# Designing an antibody Fv against a DUF551 domain-containing protein

Target, a DUF551 domain-containing protein from Morganellaceae: MMDRLTPLGTPIKWTNVKDGLPEIDTPVLVLSNGFQKIGFYYPENEDDKTTFINDEHLWEVLTEVTHWMYLPDYPDDMEQES

Starting Fv (H: heavy, L: light, each numbered sequentially; unprefixed residues are the target's): VH: QVQLQQSGAELVKPGASVKLSCKASGYTFTWHYIYWVKQRPGQGLEWIGEIYPQIGTTNFNEKFKSKATLTVDKSSSTAYMQLSSLTSEDSAVYYCTRISPRNYWGQGTLVTVSA VL: DIQMTQSPASLSVSVGETVTITCRASENIDDFLAWYQQKQGKSPQLLVYAASRLYDGVPSRFSGSGSGTQYSLKINSLQSEDFGSYYCQHVYSKPFTFGGGTKLEIK

The predicted pose of the binder on its target:
């Protein structure tokens, strides 16, 4: 199986929730019912591997999450606007 | 473990400004919104606004847009709220909070505006 | 802005009773509703989010329900530590407004 790469050589790789889960306070890209969202892993119990909280709409629960990946860091050359 | 430690009580005169602080510890400060909430004595809660520390973007309740300025210092994991042109209506307890994904509140800062 | 009308404003009840507190939103908030408890002299603490989901560590005697514009917080078998003030808040659209609060006093 061959991983696809971004133009900068970084692998584009989804993690299946069955194979591993992110830390609970880490924002991640998720696949929720086929849609890409940014969320936090938020299990309802120790066996729950698929419930996340949407980062972009407070308290929206993302169920049926199947895959996740870490977000890239923000670019070093960003300037904060006031 | 996660803590939001707010600065101490302020006694200030009408027309002055005050800058309140909220120091975060126990989590990655730049990954989570900080919200600010006002509570006047004997009254309910009002949402003032939010800041996303990574990039410093803010959103405000229109009622507070000309009253409050929100900033962060990423190197010290500290959020700030400056209140300007103080009046007696600004006398309140002010909270900072990280609402999501897990809920944490600062202990509140009492601001008293007195002639 | 979406207005939150919370009732009752205050309530005196005995330990062991069941309490229901209600919130009405001026427009549909699609279950984007939180409930907080505030004990005297303390910060608010989250009890319920997404209208009906119990926050971690909150006793199961608390429950949230409702949809659309009508929401309720229920406390079964009230305990002495449950006295304080309760607030709803919508998080559907900014600004995120709170209800006026309910002061719960224990007889």

All structures and binding outcomes here are in silico predictions, not measurements.

## L:F32V/L:R53E

Q: Is this binder improved by L:F32V/L:R53E?

A: It appears not; predicted binding worsens sharply. L:Phe32 packs against His57 and Glu60, whereas valine only grazes His57 and Leu58. L:Arg53 forms a salt bridge with Glu44, which glutamate replaces with a likely repulsion. Either loss could be responsible.

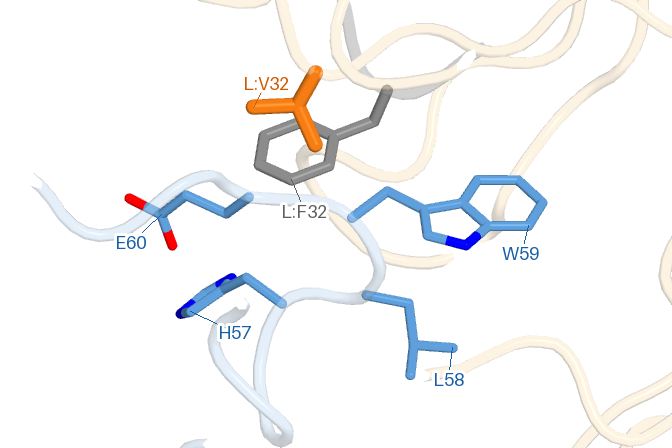
L:F32V beside His57, Leu58, Trp59 and Glu60, with the old side chain gray, the new one orange and target residues blue. Only one of the repeated predictions is pictured each time, with dashes for its possible hydrogen bonds; the text follows the consensus of the predictions, so the two can differ.

## H:H32K/H:S100M/L:F32S

Q: Does H:H32K/H:S100M/L:F32S sacrifice binding strength?

A: Yes, much of the predicted strength is lost. H:His32 normally hydrogen-bonds to the Asp25 backbone and rests on Phe40, while H:Ser100 skims Ile53, Leu58 and Trp59. The variant cannot be placed reliably on the target, so its contacts offer no explanation.

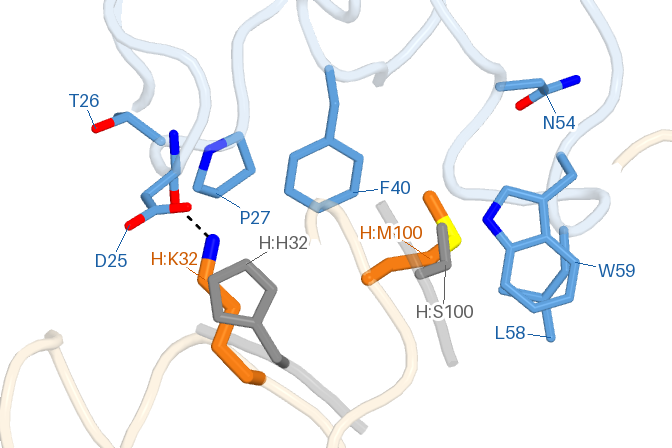
H:H32K/H:S100M near Asp25, Phe40, Leu58 and Trp59.

## H:Y35F/H:G56E/H:R102K

Q: Does H:Y35F/H:G56E/H:R102K help or harm predicted binding?

A: Neither, really. H:Lys102 lacks the arginine's hydrogen bond to Tyr42 but packs against Tyr42 and Ile24. H:Phe35 sits more closely on Leu58 than the tyrosine, and H:56 makes no lasting contact either way. Small gains and losses may cancel.

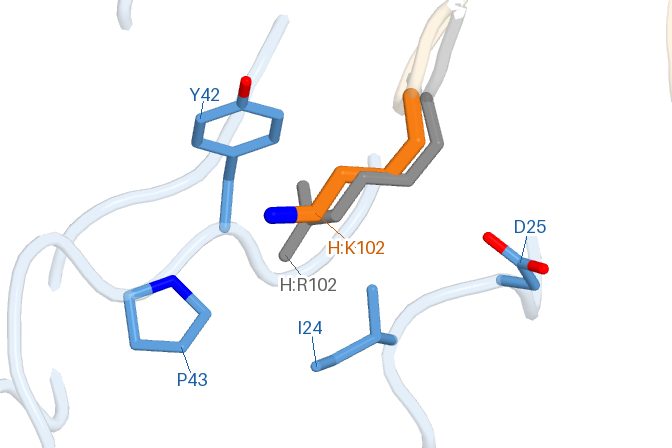
H:R102K beside Ile24, Asp25 and Tyr42.

## H:I99V/L:Y92F

Q: Would the H:I99V/L:Y92F variant bind better or worse than the running best?

A: Neither; the prediction is about the same. H:Val99 still covers Leu58 and Trp59. L:92 hydrogen-bonds to His57 through its own backbone, which needs no tyrosine hydroxyl.

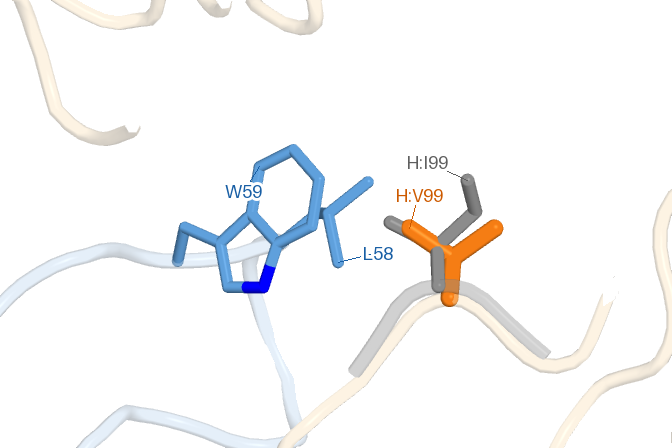
H:I99V against Leu58 and Trp59.

## H:I55Y/L:R53Y/L:F96Y

Q: Is the binder improved by H:I55Y/L:R53Y/L:F96Y?

A: It appears not; modelled binding worsens. H:Tyr55 reaches Met78 as well as Tyr74, and L:96 still just brushes Leu58. L:Tyr53 keeps Val61 but loses the Glu44 salt bridge, and acidic L:Asp56 now lies near Glu44. The poorer charge pairing plausibly outweighs the added packing.

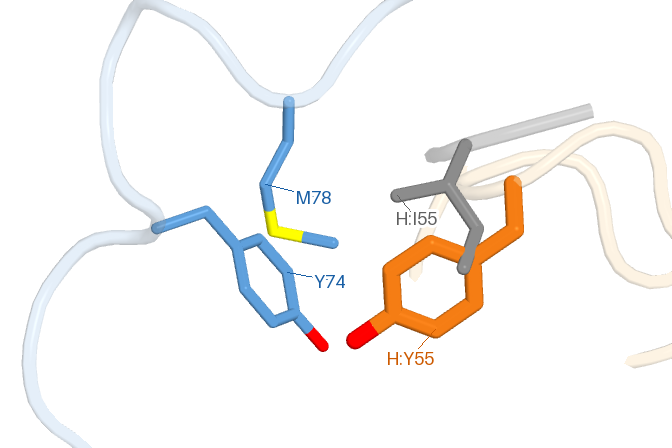
H:I55Y beside Tyr74 and Met78.

## H:Y27E/L:Y49R

Q: Does H:Y27E/L:Y49R cost binding strength?

A: Yes, the predicted cost is large. Like the framework tyrosine it replaces, L:Arg49 packs on Tyr42 and Trp59, and it adds a salt bridge to Glu44. H:27 has no steady target contact in either form, though H:Trp31 slips off Thr26. The contacts hardly explain such a drop.

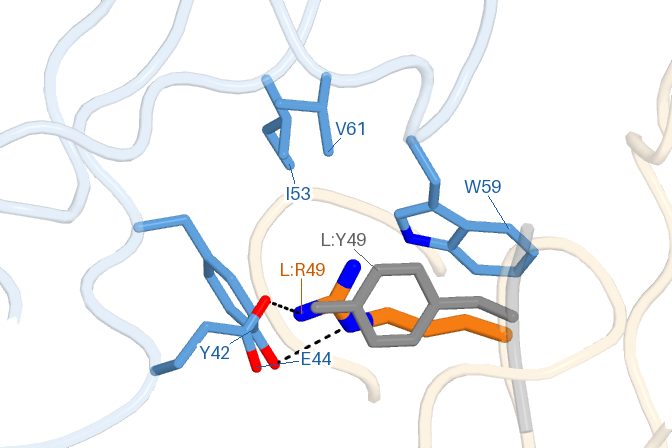
L:Y49R among Tyr42, Glu44 and Trp59.

## H:R98I/L:Y49R

Q: Is H:R98I/L:Y49R expected to help or harm binding?

A: Harm it. L:Arg49 again pairs with Glu44 and now hydrogen-bonds to Tyr42. However, H:Ile98 cannot make the arginine's salt bridge to Asp25, and H:His32 lets go of Asp25 too. That loss may matter, as may removing the L:49 ring from between two contacts with aromatic residues.

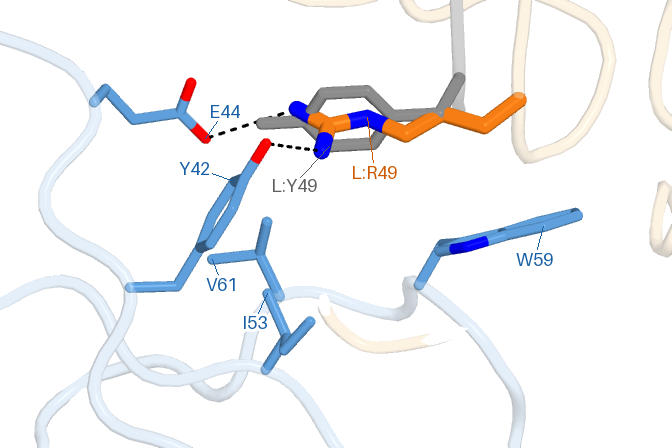
L:Y49R near Tyr42, Glu44, Trp59 and Val61.

## H:Y52I/H:S100D

Q: Would H:Y52I/H:S100D bind better or worse than the running best?

A: Worse, by prediction. H:Asp100 packs on Leu58 but brings a negative charge close to Asp55, probably a repulsive pairing. H:Ile52 also gives up the tyrosine's faint contact with Tyr74.

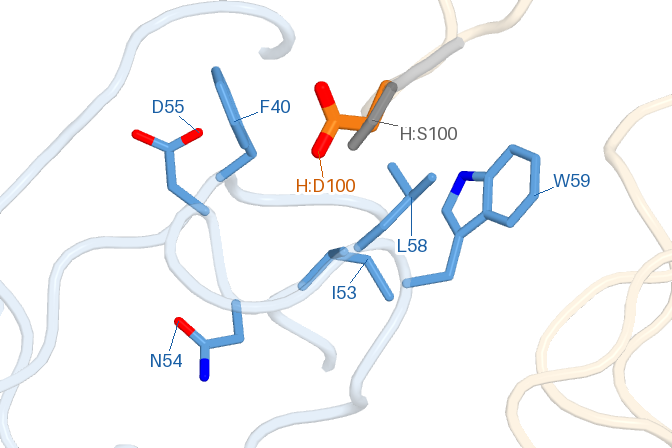
H:S100D near Phe40, Asp55, Leu58 and Trp59.

## H:W31D/L:V91N

Q: Is the binder improved by H:W31D/L:V91N?

A: It appears not; predicted binding holds level. H:Asp31 loses Thr26 but keeps Pro27, so the bulky tryptophan seems dispensable. L:Asn91 trades valine's packing on Trp59 for hydrogen bonds to the backbone of His57 and Leu58.

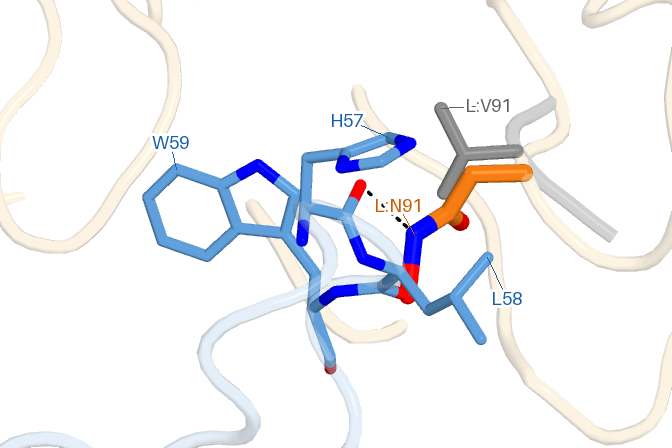
L:V91N beside His57, Leu58 and Trp59.

## H:H32S/L:F32Q

Q: Does H:H32S/L:F32Q sacrifice binding strength?

A: Yes, predicted strength falls. H:Ser32 loses the histidine's hold on Asp25 and only grazes Phe40. L:Gln32 keeps Glu60 but not His57. Each change removes a ring that spans two target residues, so both may contribute.

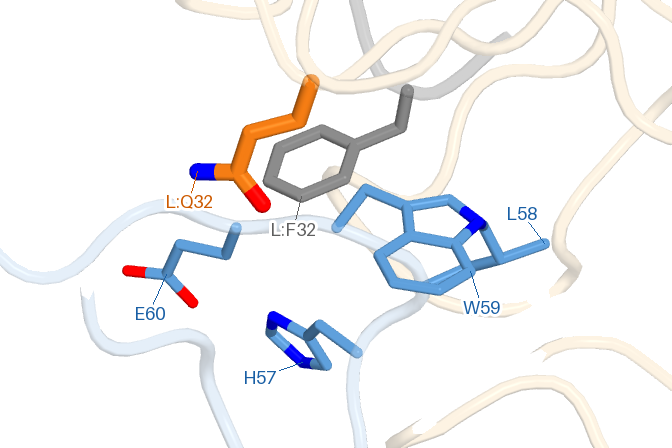
L:F32Q near His57, Leu58, Trp59 and Glu60.

## L:F32Y/L:Y55F/L:V91A

Q: Does L:F32Y/L:Y55F/L:V91A help or harm modelled binding?

A: Neither. L:Tyr32 preserves the ring against His57 and Glu60 and also reaches Trp59. L:Ala91 leaves Trp59 but stays on Leu58, and its backbone hydrogen-bonds to His57. L:55 remains at the fringe of Tyr42. The starting design is still the running best.

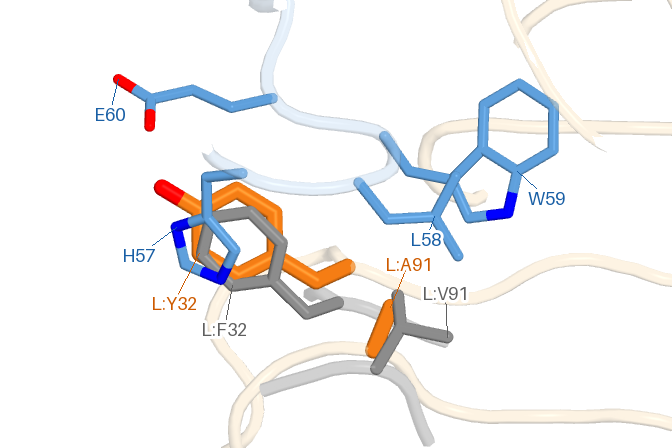
L:F32Y/L:V91A around His57, Leu58, Trp59 and Glu60.

## H:W31D/L:V91S/L:Y92S

Q: Would H:W31D/L:V91S/L:Y92S bind better or worse than the running best?

A: Better, in the prediction, and all three changes carry forward. L:Ser91 loses valine's Trp59 contact but packs on His57 and Leu58, and hydrogen-bonds to His57 through both backbone and side chain. L:Ser92 retains its backbone bond to His57, H:Asp31 stays on Pro27, and the H:Ile99 backbone gains a bond to Trp59. Smaller CDR-L3 side chains may let the target loop settle closer, although no single change is isolated.

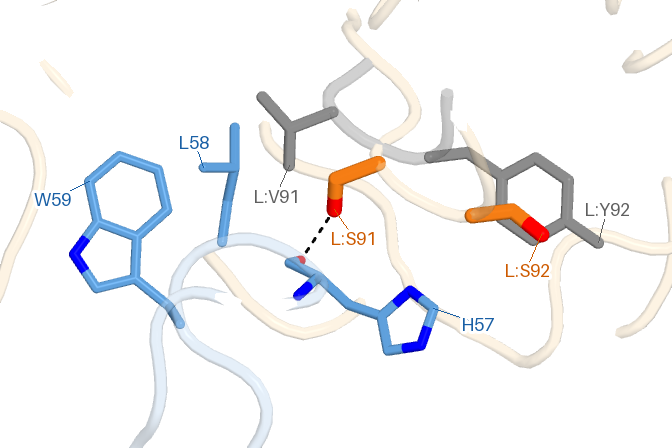
L:V91S/L:Y92S beside His57, Leu58 and Trp59.

## H:I55S/H:S100K

Q: Is the new running best improved by H:I55S/H:S100K?

A: It appears not; computed binding worsens. H:Lys100 turns the serine's hydrogen bond with Asp55 into a salt bridge, but H:Ile99 loses its bond to Trp59 and H:Asn103 its packing there. H:Ser55 also surrenders isoleucine's hydrophobic packing on Tyr74 and Met78. The new charge pair seems not to repay these losses.

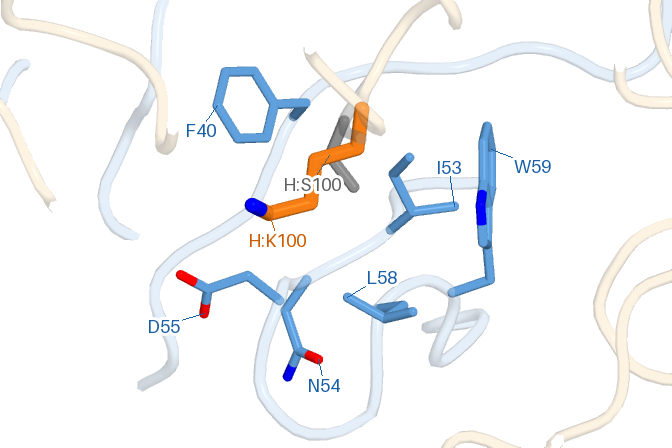
H:S100K near Phe40, Asp55, Leu58 and Trp59.

## H:Y33E/H:Y52D/H:N103Q

Q: Does H:Y33E/H:Y52D/H:N103Q cost binding strength?

A: Yes, it is predicted to. In the running best, H:Tyr33 packs on Asp55, H:Tyr52 on Tyr74 and H:Asn103 on Trp59. Now H:Glu33 faces Asp55 with a like charge, H:Asp52 loses contact and H:Gln103 only skims Trp59. Repulsion and thinner packing are both plausible causes.

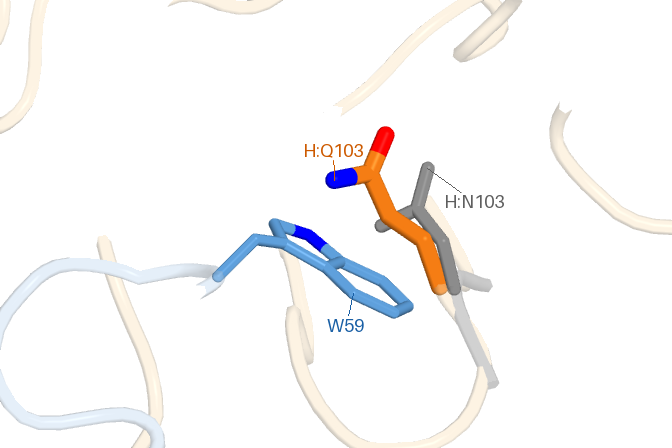
H:N103Q beside Trp59.

## H:N103S/L:Y55F

Q: Is H:N103S/L:Y55F expected to help or harm binding?

A: Help it, and both changes join the running best. Both actually reduce direct contact: H:Ser103 leaves Trp59, and L:Phe55 loosens from Tyr42. The gain may be indirect, since H:Ser100 shifts off Phe40 to pack on Leu58 and Trp59 and hydrogen-bond to the Leu58 backbone.

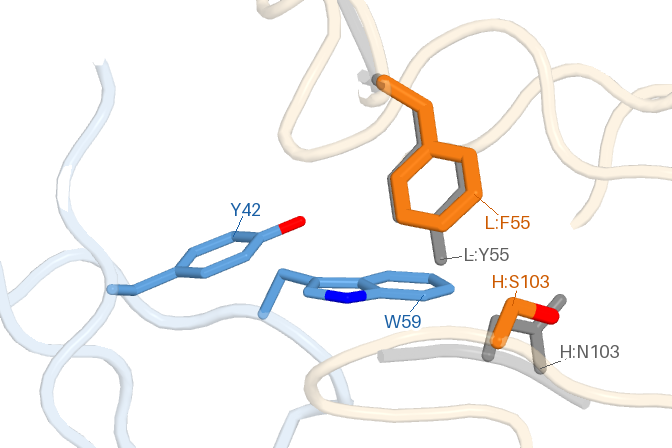
L:Y55F/H:N103S near Tyr42 and Trp59.

## H:T57N/H:S100N

Q: Would H:T57N/H:S100N bind better or worse than the running best?

A: Worse, as modelled. H:Asn100 keeps the bond to the Leu58 backbone but packs on Phe40 and Asp55 instead of Leu58 and Trp59. The H:Pro101 backbone also loses its bond to Trp59. H:57 stays clear of the target, so the larger residue at H:100 is the likelier cause.

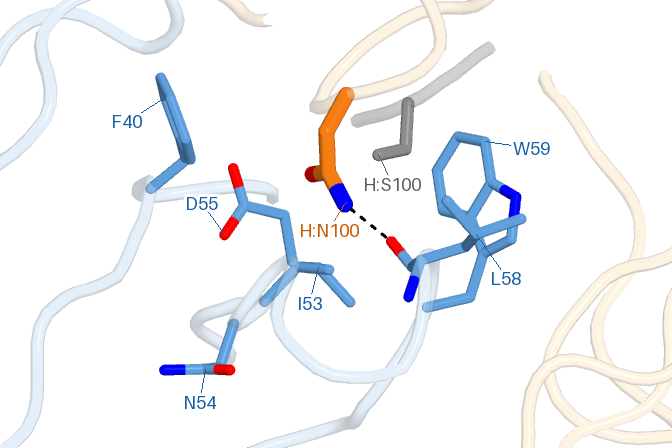
H:S100N among Phe40, Asp55, Leu58 and Trp59.

## H:P101R/L:S91D

Q: Is the binder improved by H:P101R/L:S91D?

A: It appears not; predicted binding drops steeply. H:Arg101 rests on Tyr42, abandoning proline's Phe40 packing and backbone bond to Trp59, and H:Ser100 loses Leu58 and Trp59. L:Asp91 keeps most of serine's contacts, with its side chain bonding to the Trp59 backbone instead of His57's. Losing the rigid proline may reshape CDR-H3, though the added acid could also hurt.

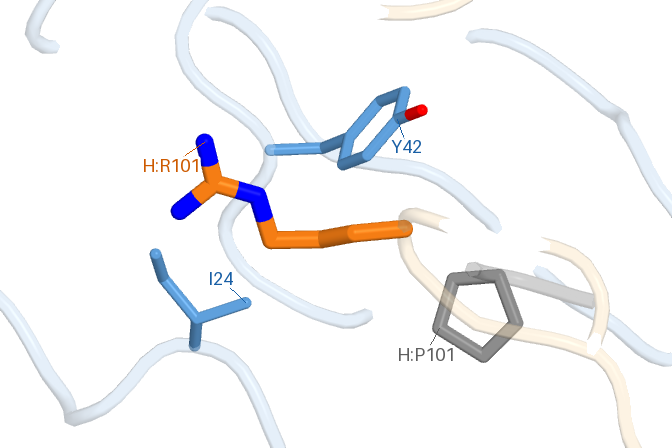
H:P101R near Ile24 and Tyr42, with the old binder overlaid on the new pose.

## What the target wants

The best design carries H:W31D/H:N103S/L:Y55F/L:V91S/L:Y92S. It is predicted to bind far better than the start, with moderate confidence in the modelled interface.

Final sequence: VH: QVQLQQSGAELVKPGASVKLSCKASGYTFTDHYIYWVKQRPGQGLEWIGEIYPQIGTTNFNEKFKSKATLTVDKSSSTAYMQLSSLTSEDSAVYYCTRISPRSYWGQGTLVTVSA VL: DIQMTQSPASLSVSVGETVTITCRASENIDDFLAWYQQKQGKSPQLLVYAASRLFDGVPSRFSGSGSGTQYSLKINSLQSEDFGSYYCQHSSSKPFTFGGGTKLEIK

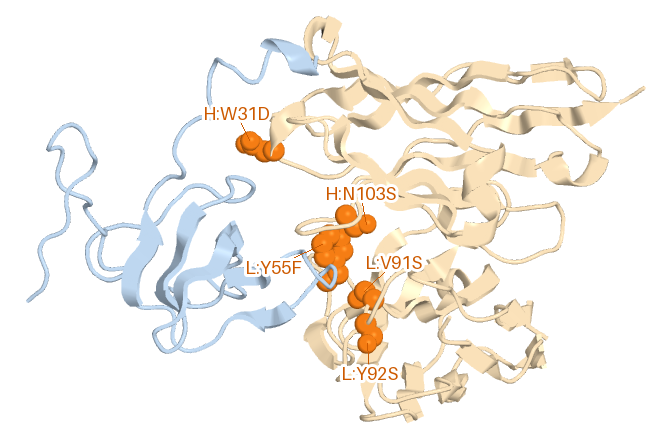
The final complex, with the target pale blue, the binder pale orange and side chains changed from the start as orange spheres.

Because every variant combines changes, preferences at single positions are inferences. The predictions favor a close fit around the His57, Leu58 and Trp59 loop: small serines at L:91, L:92 and H:100 for hydrogen bonding, isoleucine or valine at H:99, proline at H:101, and aromatic rings at L:32 and L:49.

Around that loop, they favor H:Arg98 and H:His32 at Asp25, L:Arg53 at Glu44, and a hydrophobic H:55 against Tyr74 and Met78. The smaller H:Ser103 and the hydroxyl-free L:Phe55 may help indirectly.

They disfavor acids facing Glu44 or Asp55, larger side chains at H:100, and removing the rings at H:32, L:32 or L:49, even when a new salt bridge is on offer.